# Substitutions in a minibinder against a Metallosphaera methyltransferase

The starting design was a 74-residue helical minibinder that sat with its first two helices against methyltransferase type 11 from Metallosphaera. Nothing here was made or tested in a lab, so all structures and binding effects are predictions.

Target sequence: MVQDRKIPPFILDNPVRRAFSPPTRILDRFRDSIIPGMTVLDVGSGPGFFIPLLSRLVGEKGKVWAVDPDPRAIDRIKRKGLSNVEARVGSASSLSFLGDESVDFVFSNLVLCCLVDHKGAVDEMRRVMRRSARAYVSSRKGRGKDPRSVKEEEWKELLSKFKVIRSGSSFMEWWALVEK

Starting binder: GLTPSERREMRAMARAYAELLLKADSPEQRRRVYAQVEDMFEDPEVRAEALRVMREVAEARGSNAFDLFMRAAQ

Predicted structure:
Amino acid sequence: MVQDRKIPPFILDNPVRRAFSPPTRILDRFRDSIIPGMTVLDVGSGPGFFIPLLSRLVGEKGKVWAVDPDPRAIDRIKRKGLSNVEARVGSASSLSFLGDESVDFVFSNLVLCCLVDHKGAVDEMRRVMRRSARAYVSSRKGRGKDPRSVKEEEWKELLSKFKVIRSGSSFMEWWALVEK
Amino acid sequence: GLTPSERREMRAMARAYAELLLKADSPEQRRRVYAQVEDMFEDPEVRAEALRVMREVAEARGSNAFDLFMRAAQ
């Protein structure tokens, strides 16, 4: 049975990624969609590379949910001691701890390409999003035989569940800012 | 294939990984760098080019770090 990919924290958070892909580098792609007071969900947060940025954007009256299947990653988030951050061990395709239309923005950076169930994850994101809420979504460009990989045709199909506001690509990924 | 802009970005990142590799002091540190490189450069053709860039950097420094790195990957 193929399972979702768990990536060790030292791979996701290393000096090269910090130098070339700091959280602020992608900020312009979604910054205008997050304002103070919002509830934001970081799906597949890893050890929280983006959590301090999201926490600052929503402010002390806002809230950030962080979800990741790796308990070690969640422990690292909790140790940051951020009062407006809640971290949970969980799956991107089963966000049962969140109610329908309960979040103002979903941040899902490089998560789909780690999952067996892409449609389930997108369905859960849409379910928890408020009406007209936005999401930032990105995925590695799938090229291999890995059943978790997202190839271009599937990427387009997954995005068709939303209204695309902005999108782009790099040598390793596709990304989009979308609206429910 | 990569666009010229994407290739420049990829090669710049590969050089940064070479610098990280040059700082590695143990087989374990080298294995960690290799895992990071495999993750960043997932496409085999892109990874092959990234590894060539890393070797060039190490050789320019007169270092055997790349050879040690490739042995740790085995």
């Amino acid at each position: 049975m193929v399972q979702d990919r768990k990536i060790p924290p030292f791979i996701l958070d290393n000096p090269v990624r910090r130098a070339f892909s700091p959280p602020t580098r992608i900020l312009d792609r979604f910054r205008d969609s997050i304002i103070p007071g919002m509830t934001v969900l970081d799906v597949g947060s890893g050890p929280g590379f983006f959590i301090p940025l999201l926490s600052r954007l929503v402010g002390e009256k806002g809230k950030v949910w962080a979800v990741d299947p790796d308990p070690r990653a969640i422990d690292r988030i909790k140790r940051k001691g951020l009062s407006n951050v809640e971290a949970r061990v969980g799956s991107a395709s089963s966000l049962s701890f969140l109610g329908d239309e309960s979040v103002d923005f979903v941040f899902s950076n490089l998560v789909l390409c780690c999952l067996v169930d892409h449609k389930g994850a997108v369905d859960e994101m849409r379910r928890v999003m408020r009406r007209s809420a936005r999401a930032y979504v990105s995925s590695r460009k799938g090229r291999g035989k890995d059943p978790r990989s997202v190839k271009e045709e599937e990427w387009k199909e997954l995005l068709s569940k939303f209204k695309v506001i902005r999108s782009g690509s790099s040598f390793m990924e596709w990304w989009a800012l979308v609206e429910k | 294939g990569l666009t010229p802009s994407e290739r420049r970005e990829m090669r710049a990142m590969a050089r940064a990984y070479a610098e990280l590799l040059l700082k590695a002091d143990s087989p374990e540190q080298r294995r960690r760098v290799y895992a990071q490189v495999e993750d960043m450069f997932e496409d085999p053709e892109v990874r092959a080019e990234a590894l060539r860039v890393m070797r060039e950097v190490a050789e320019a420094r007169g270092s055997n770090a790349f050879d040690l790195f490739m042995r740790a990957a085995q």

Helix 1 lay across the target's Pro15, Val16 and Phe20, with several side chains gathered around target Phe171. Helix 2 covered the target's Phe10 and Ile11, while binder Asp39 and Asp43 paired with target arginines. Each candidate was compared with the reference, meaning the best design up to that point.

## Leu20→Phe/Met40→Ser

Binder Leu20 rested on target Pro15, and binder Met40 on target Met172. Introducing both substitutions brought a steep decline in predicted binding. The new phenylalanine reached the target's Pro15 and Val16, but the serine only grazed its Arg140, Phe171 and Met172. Lost packing at position 40 may have mattered, though so may the bulkier ring.

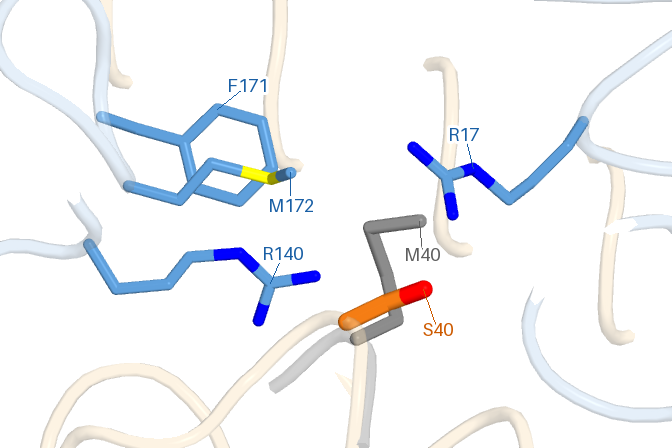
Met40→Ser near target Arg17, Arg140, Phe171 and Met172, with the old side chain gray, the new one orange and target residues blue. Throughout, dashed lines are the polar contacts of just the one model drawn; a bond that most other predictions lack is treated as absent in the text.

## Met10→Leu/Tyr17→Phe

Binder Met10 touched target Phe171, and binder Tyr17 touched target Val16. Relative to the reference, this pair greatly weakened the modelled association. No reliable pose emerged, so I could not tell whether the branched leucine, the missing hydroxyl or both were responsible.

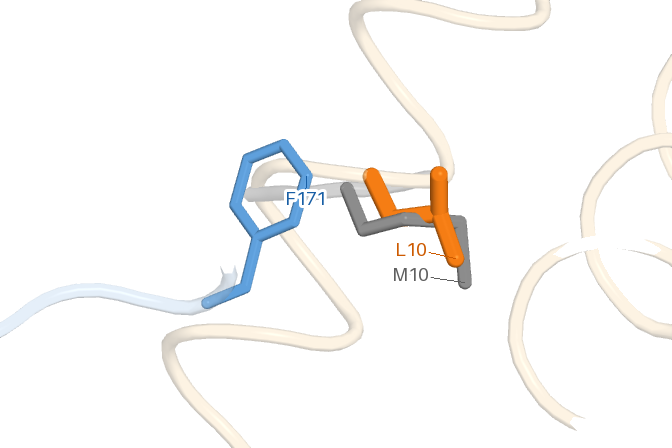
Met10→Leu beside target Phe171, with the variant laid onto the earlier pose.

## Glu42→Ile

Binder Glu42, in a loop, only brushed the target's Arg5 and Arg140. The variant's predicted grip was about as tight as before. Isoleucine packed against target Arg140, while binder Gln36 lost contact with target Ile11. The glutamate's charge apparently contributed little here, and the reference stayed unchanged.

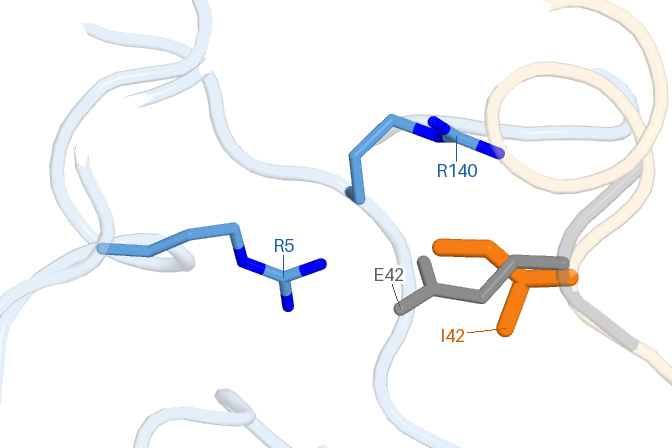
Glu42→Ile near target Arg5 and Arg140.

## Glu9→Asp

Binder Glu9 lay against target Phe171. The computed verdict on Glu9→Asp was sharply reduced binding, and the complex had no dependable pose. Aspartate keeps the charge but is one methylene shorter, which suggested that reach mattered at this position.

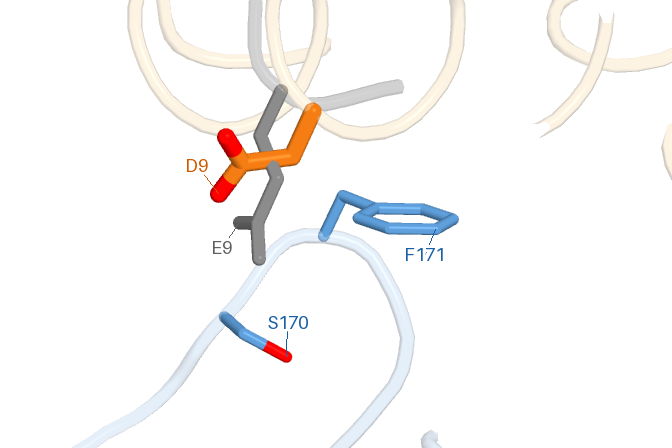
Glu9→Asp near target Ser170 and Phe171, with the variant laid onto the earlier pose.

## Glu6→Ile/Tyr17→Ile/Gln36→Tyr

Binder Glu6 touched the target's Ser170 and Phe171, and Tyr17 its Val16. Binder Gln36 hydrogen-bonded to the backbone of target Phe10 and packed on target Ile11 and Asn14. The predicted outcome was a large loss of affinity. With three interface positions changed and no trustworthy pose, no single cause could be identified.

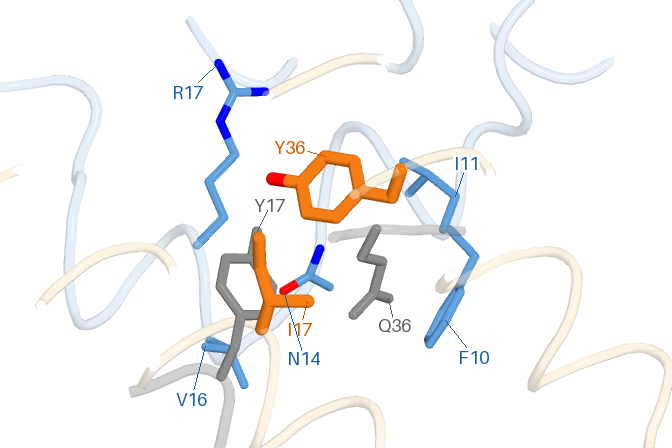
Gln36→Tyr and Tyr17→Ile near target Phe10, Ile11, Asn14, Val16 and Arg17.

## Val46→Asp

Binder Val46, in helix 3, had no consistent contact with the target. Putting aspartate there improved predicted binding. It formed a salt bridge with target Arg143, while binder Glu9 gained a hydrogen bond to the backbone of target Phe171 and binder Met13 reached target Met172. The charge pair may have helped settle the neighbouring interface. This candidate became the reference.

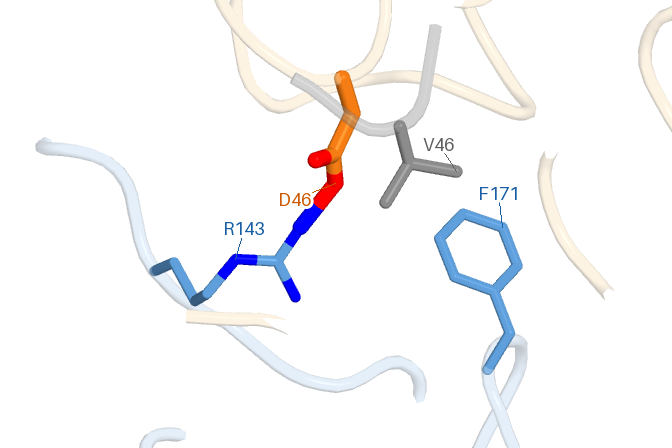
Val46→Asp near target Arg143 and Phe171.

## Met10→Leu/Tyr17→Ala

Binder Met10 and Tyr17 still rested on the target's Phe171 and Val16, respectively. Against the new reference, these substitutions weakened the predicted association severely and left the pose uncertain. Alanine removes the whole aromatic ring, a plausible cost, but both candidates with this leucine had fared badly, so it remained a suspect too.

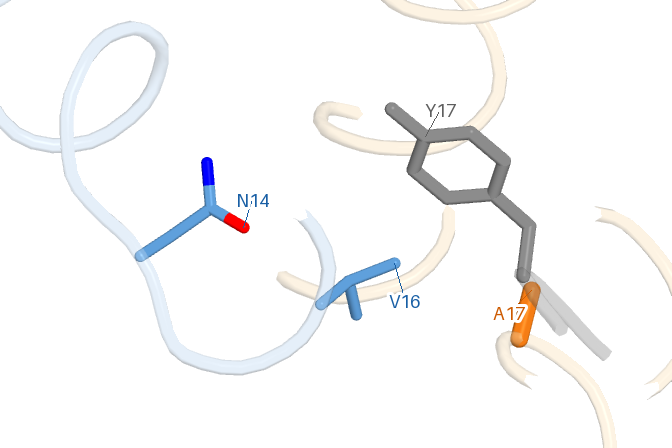
Tyr17→Ala near target Asn14 and Val16.

## Glu6→Arg/Ala12→Asp/Leu20→Met

In the reference, binder Glu6 paired with target Lys141 and touched target Phe171. Binder Ala12 sat on target Phe20, and binder Leu20 on target Pro15. The variant's modelled grip was far looser. Arginine placed a positive charge near target Lys141, aspartate put a negative one against target Phe20, and methionine touched target Pro15 and Val16. Either new charge could have been costly.

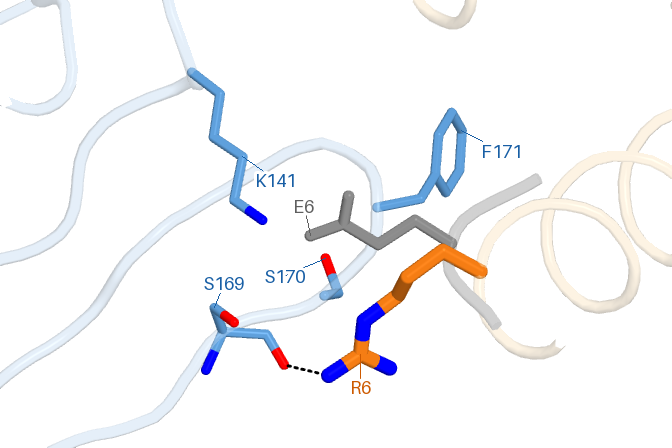
Glu6→Arg near target Lys141, Ser169, Ser170 and Phe171.

## Met13→Leu

Binder Met13 spanned the target's Phe20, Phe171 and Met172. The verdict on leucine was a large reduction in predicted binding. It retained both phenylalanines but missed target Met172. Backbone hydrogen bonds from binder Glu9 to target Phe171 and from binder Met40 to target Arg140 also disappeared, despite added contacts elsewhere. Methionine's longer, flexible chain probably fitted this hydrophobic cluster better.

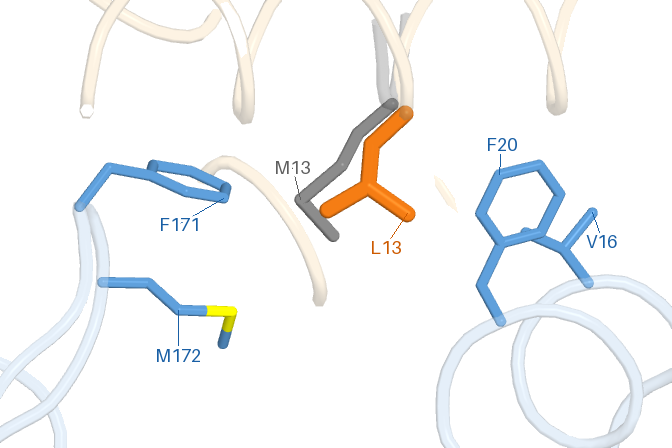
Met13→Leu among target Val16, Phe20, Phe171 and Met172.

## Leu2→Asn/Met13→Ala/Glu42→Asp

Binder Leu2 packed on the target's Arg143 and Phe171, Met13 occupied the same cluster, and Glu42 now paired with target Arg5. Together, the substitutions gave a large predicted loss of affinity. Asparagine hydrogen-bonded to target Arg143 but left Phe171, alanine fell short of target Met172, and aspartate paired with target Arg140. The new polar contacts seemingly could not make up for lost hydrophobic packing.

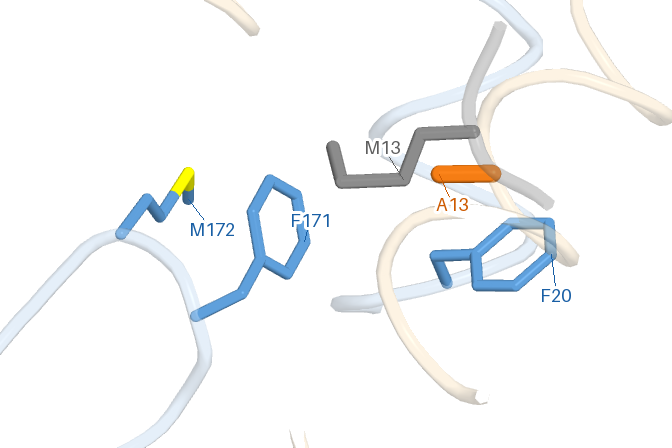
Met13→Ala near target Phe20, Phe171 and Met172.

## Gln36→Met/Met40→Glu

Binder Gln36 contacted the target's Ile11, Asn14 and Phe10 backbone. Binder Met40 packed on the target's Arg17 and Met172 and made a backbone hydrogen bond to its Arg140. Introducing the pair improved computed binding, and both substitutions were carried forward.

Met36 gave up glutamine's hydrogen bond but added target Pro15 to its packing. Glu40 formed a salt bridge with target Arg17, which binder Asp39 relinquished, and binder Tyr17 gained a hydrogen bond to target Asn14. A nonpolar chain beside proline and an acid beside arginine both made chemical sense, but neither substitution was tried alone.

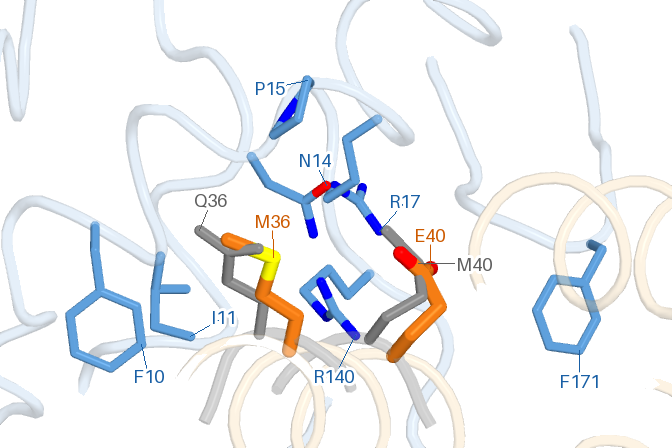
Met40→Glu and Gln36→Met near target Phe10, Ile11, Asn14, Pro15, Arg17, Arg140 and Phe171.

## Leu20→Glu

Binder Leu20 leaned on target Pro15. Relative to the reference, glutamate greatly weakened the predicted association. It still touched the proline, but binder Met36 no longer did, and binder Met13 lost target Met172. A carboxylate probably paid to shed water against this nonpolar surface. Phenylalanine and methionine had also appeared in weaker candidates, so hydrophobicity alone might not suffice.

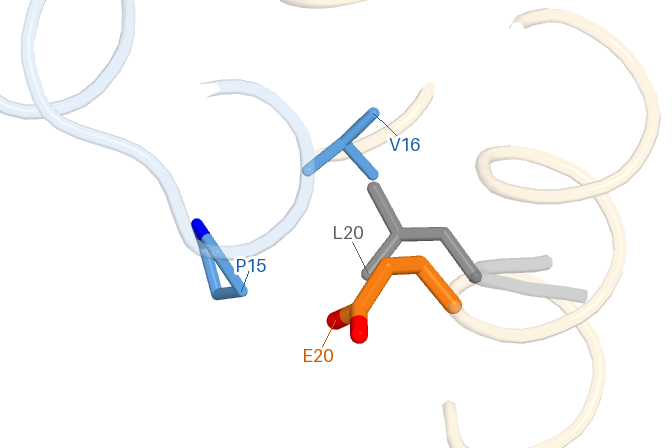
Leu20→Glu beside target Pro15 and Val16.

## Leu21→Ile/Gln29→Glu/Asp46→Val

Binder Leu21 and Gln29 had no steady contact with the target, and Asp46 by now only skimmed its Arg143 and Phe171. This variant's predicted grip was tighter, making it the reference.

Ile21 and Glu29 stayed off the target, while the restored Val46 packed on target Phe171. Binder Met13 and Leu20 both reached target Val16, and binder Glu42 no longer sat near the like-charged target Asp146. With its salt bridge already gone, Asp46 may have become dispensable, though the gain could not be assigned to valine alone.

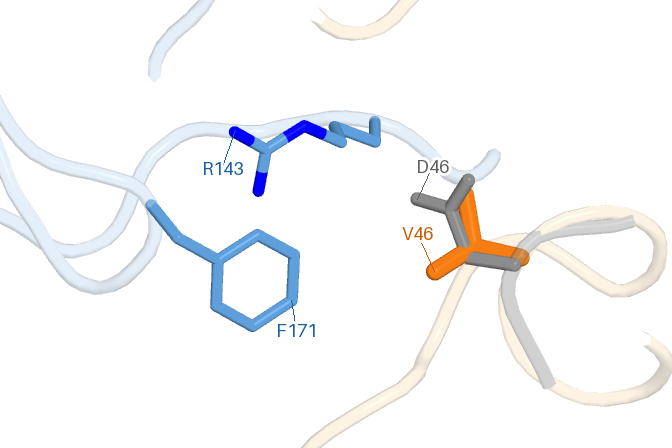
Asp46→Val near target Arg143 and Phe171.

## Glu6→Met/Glu40→Gln

Binder Glu6 paired with the target's Lys141 and Arg143 and touched its Phe171, while binder Glu40 paired with target Arg17. The modelled verdict was greatly reduced binding. Methionine kept only Phe171, glutamine made no lasting contact, and binder Glu9 came off target Phe171. Neutralizing two acids that faced basic residues was the likely cost.

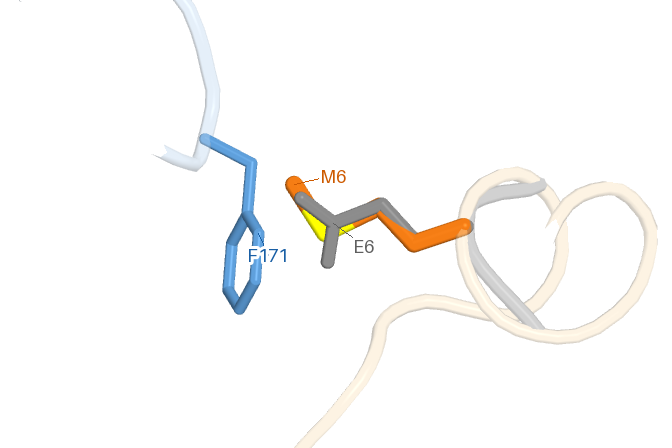
Glu6→Met beside target Phe171, with the old binder laid onto the new pose.

## Glu6→Asp/Glu9→Ala

Binder Glu6 held those same salt bridges, and Glu9 both packed on target Phe171 and hydrogen-bonded to its backbone. The predicted outcome was a heavy loss of affinity. Aspartate touched target Phe171 without either salt bridge, and alanine had no stable contact. Both replacements were probably too short for the original interactions.

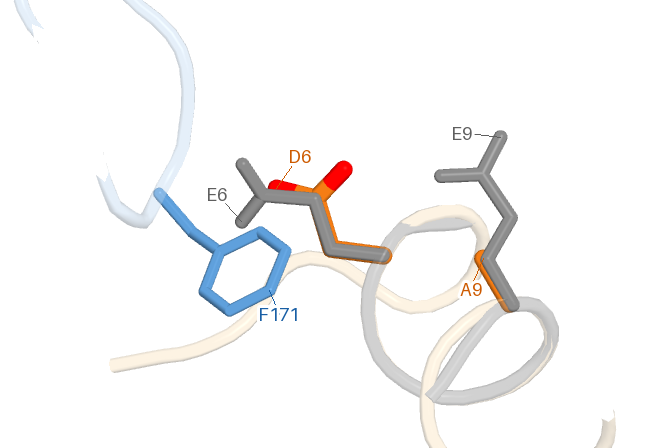
Glu6→Asp and Glu9→Ala near target Phe171, with the old binder laid onto the new pose.

## Arg32→Ile/Met36→Tyr

Binder Arg32 lay on target Phe10, and binder Met36 on target Asn14 and Pro15. Making both substitutions produced a large decline in expected binding. Isoleucine scarcely reached Phe10, whereas tyrosine added the target's Phe10 and Ile11 to its contacts. Farther away, binder Glu9 lost its hydrogen bond to target Phe171, hinting that the new packing shifted the binder unfavorably.

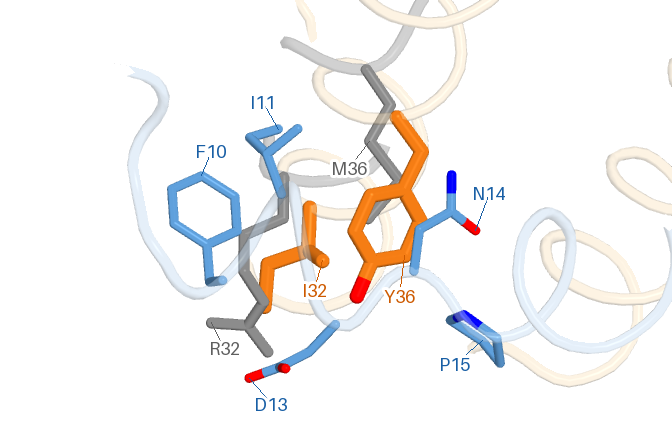
Met36→Tyr and Arg32→Ile near target Phe10, Ile11, Asp13, Asn14 and Pro15.

## Glu9→Gln/Met36→Ile

Binder Glu9 engaged target Phe171 and its backbone, while Met36 covered target Asn14 and Pro15. Compared with the reference, the pair left the predicted association much weaker. Glutamine kept the packing but lost the hydrogen bond, and isoleucine traded target Pro15 for target Phe10 and Ile11. Either change could have hurt, and matching glutamate's length did not rescue this combination.

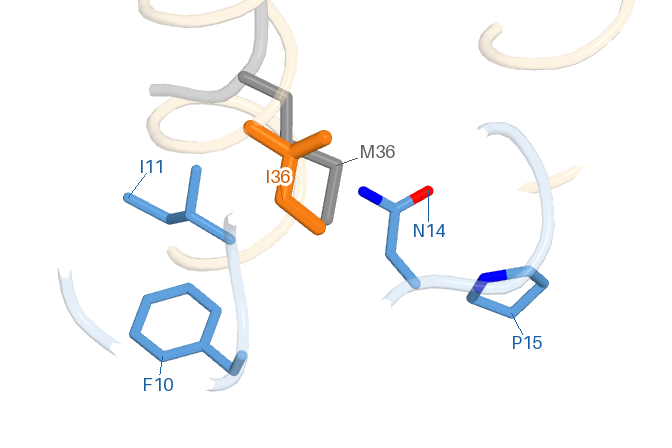
Met36→Ile near target Phe10, Ile11, Asn14 and Pro15.

## Glu9→Ile/Met36→Glu

Binder Glu9 again started out on target Phe171, and Met36 on target Asn14 and Pro15. The variant's computed grip was far looser, with no convincing pose to inspect. Isoleucine cannot form a side-chain hydrogen bond, and glutamate may have suited the proline surface poorly, but both explanations remained conjecture.

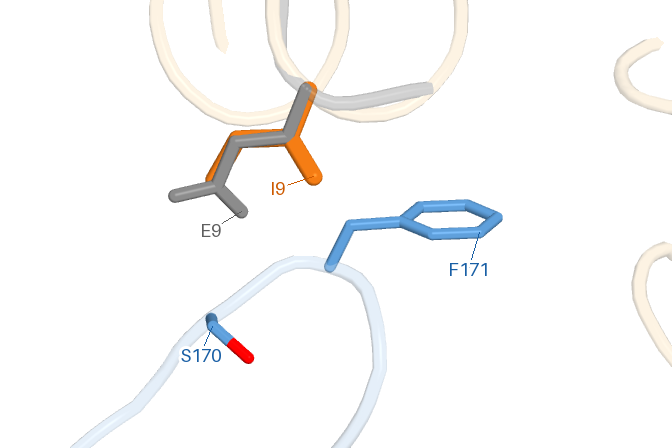
Glu9→Ile near target Ser170 and Phe171, with the variant laid onto the earlier pose.

## The best design and what the target wants

The best design came from Leu21→Ile/Gln29→Glu/Asp46→Val. With position 46 back to valine, it differed from the start by Leu21→Ile/Gln29→Glu/Gln36→Met/Met40→Glu. It was predicted to bind far better than the starting design, through a confidently modelled interface.

Final binder: GLTPSERREMRAMARAYAELILKADSPEERRRVYAMVEDEFEDPEVRAEALRVMREVAEARGSNAFDLFMRAAQ

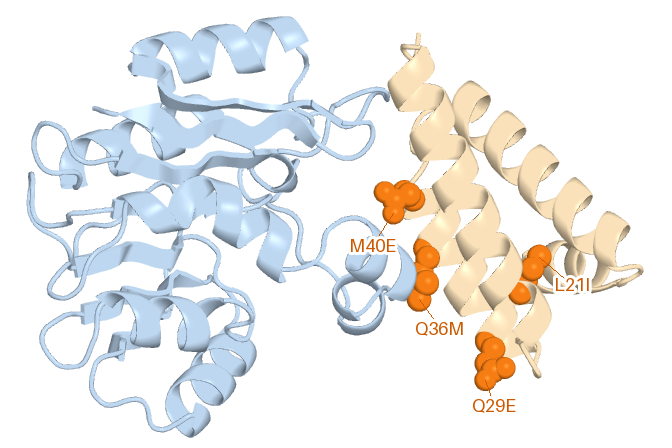
The final complex, with the target pale blue, the binder pale orange and side chains that differ from the start as orange spheres.

The predictions favored broad nonpolar cover of target Phe171, supplied by binder Leu2, Met10, Phe41 and Val46, with flexible Met13 linking it to the target's Val16, Phe20 and Met172. Beside the target's Asn14, Pro15 and Val16, they favored binder Tyr17 for packing and hydrogen bonding, and Leu20 and Met36 for nonpolar contact. Binder Arg32 and Ala35 covered target Phe10.

Around that packing, the models favored acids with enough reach: binder Glu6 for target Lys141 and Arg143, Glu9 for the backbone of target Phe171, Asp39 for target Arg5 and Arg140, and Glu40 for target Arg17. Binder position 42 tolerated isoleucine, and the preference at 46 appeared to depend on context.

The clearest things to avoid, each a large predicted loss alone, were shortening binder Glu9, replacing Met13 with branched leucine and putting an acid at binder position 20. Evidence from combined substitutions also argued against shortening Glu6 or changing its charge, neutralizing Glu40, replacing Met10 or Tyr17, and placing aromatic or branched side chains at binder position 36.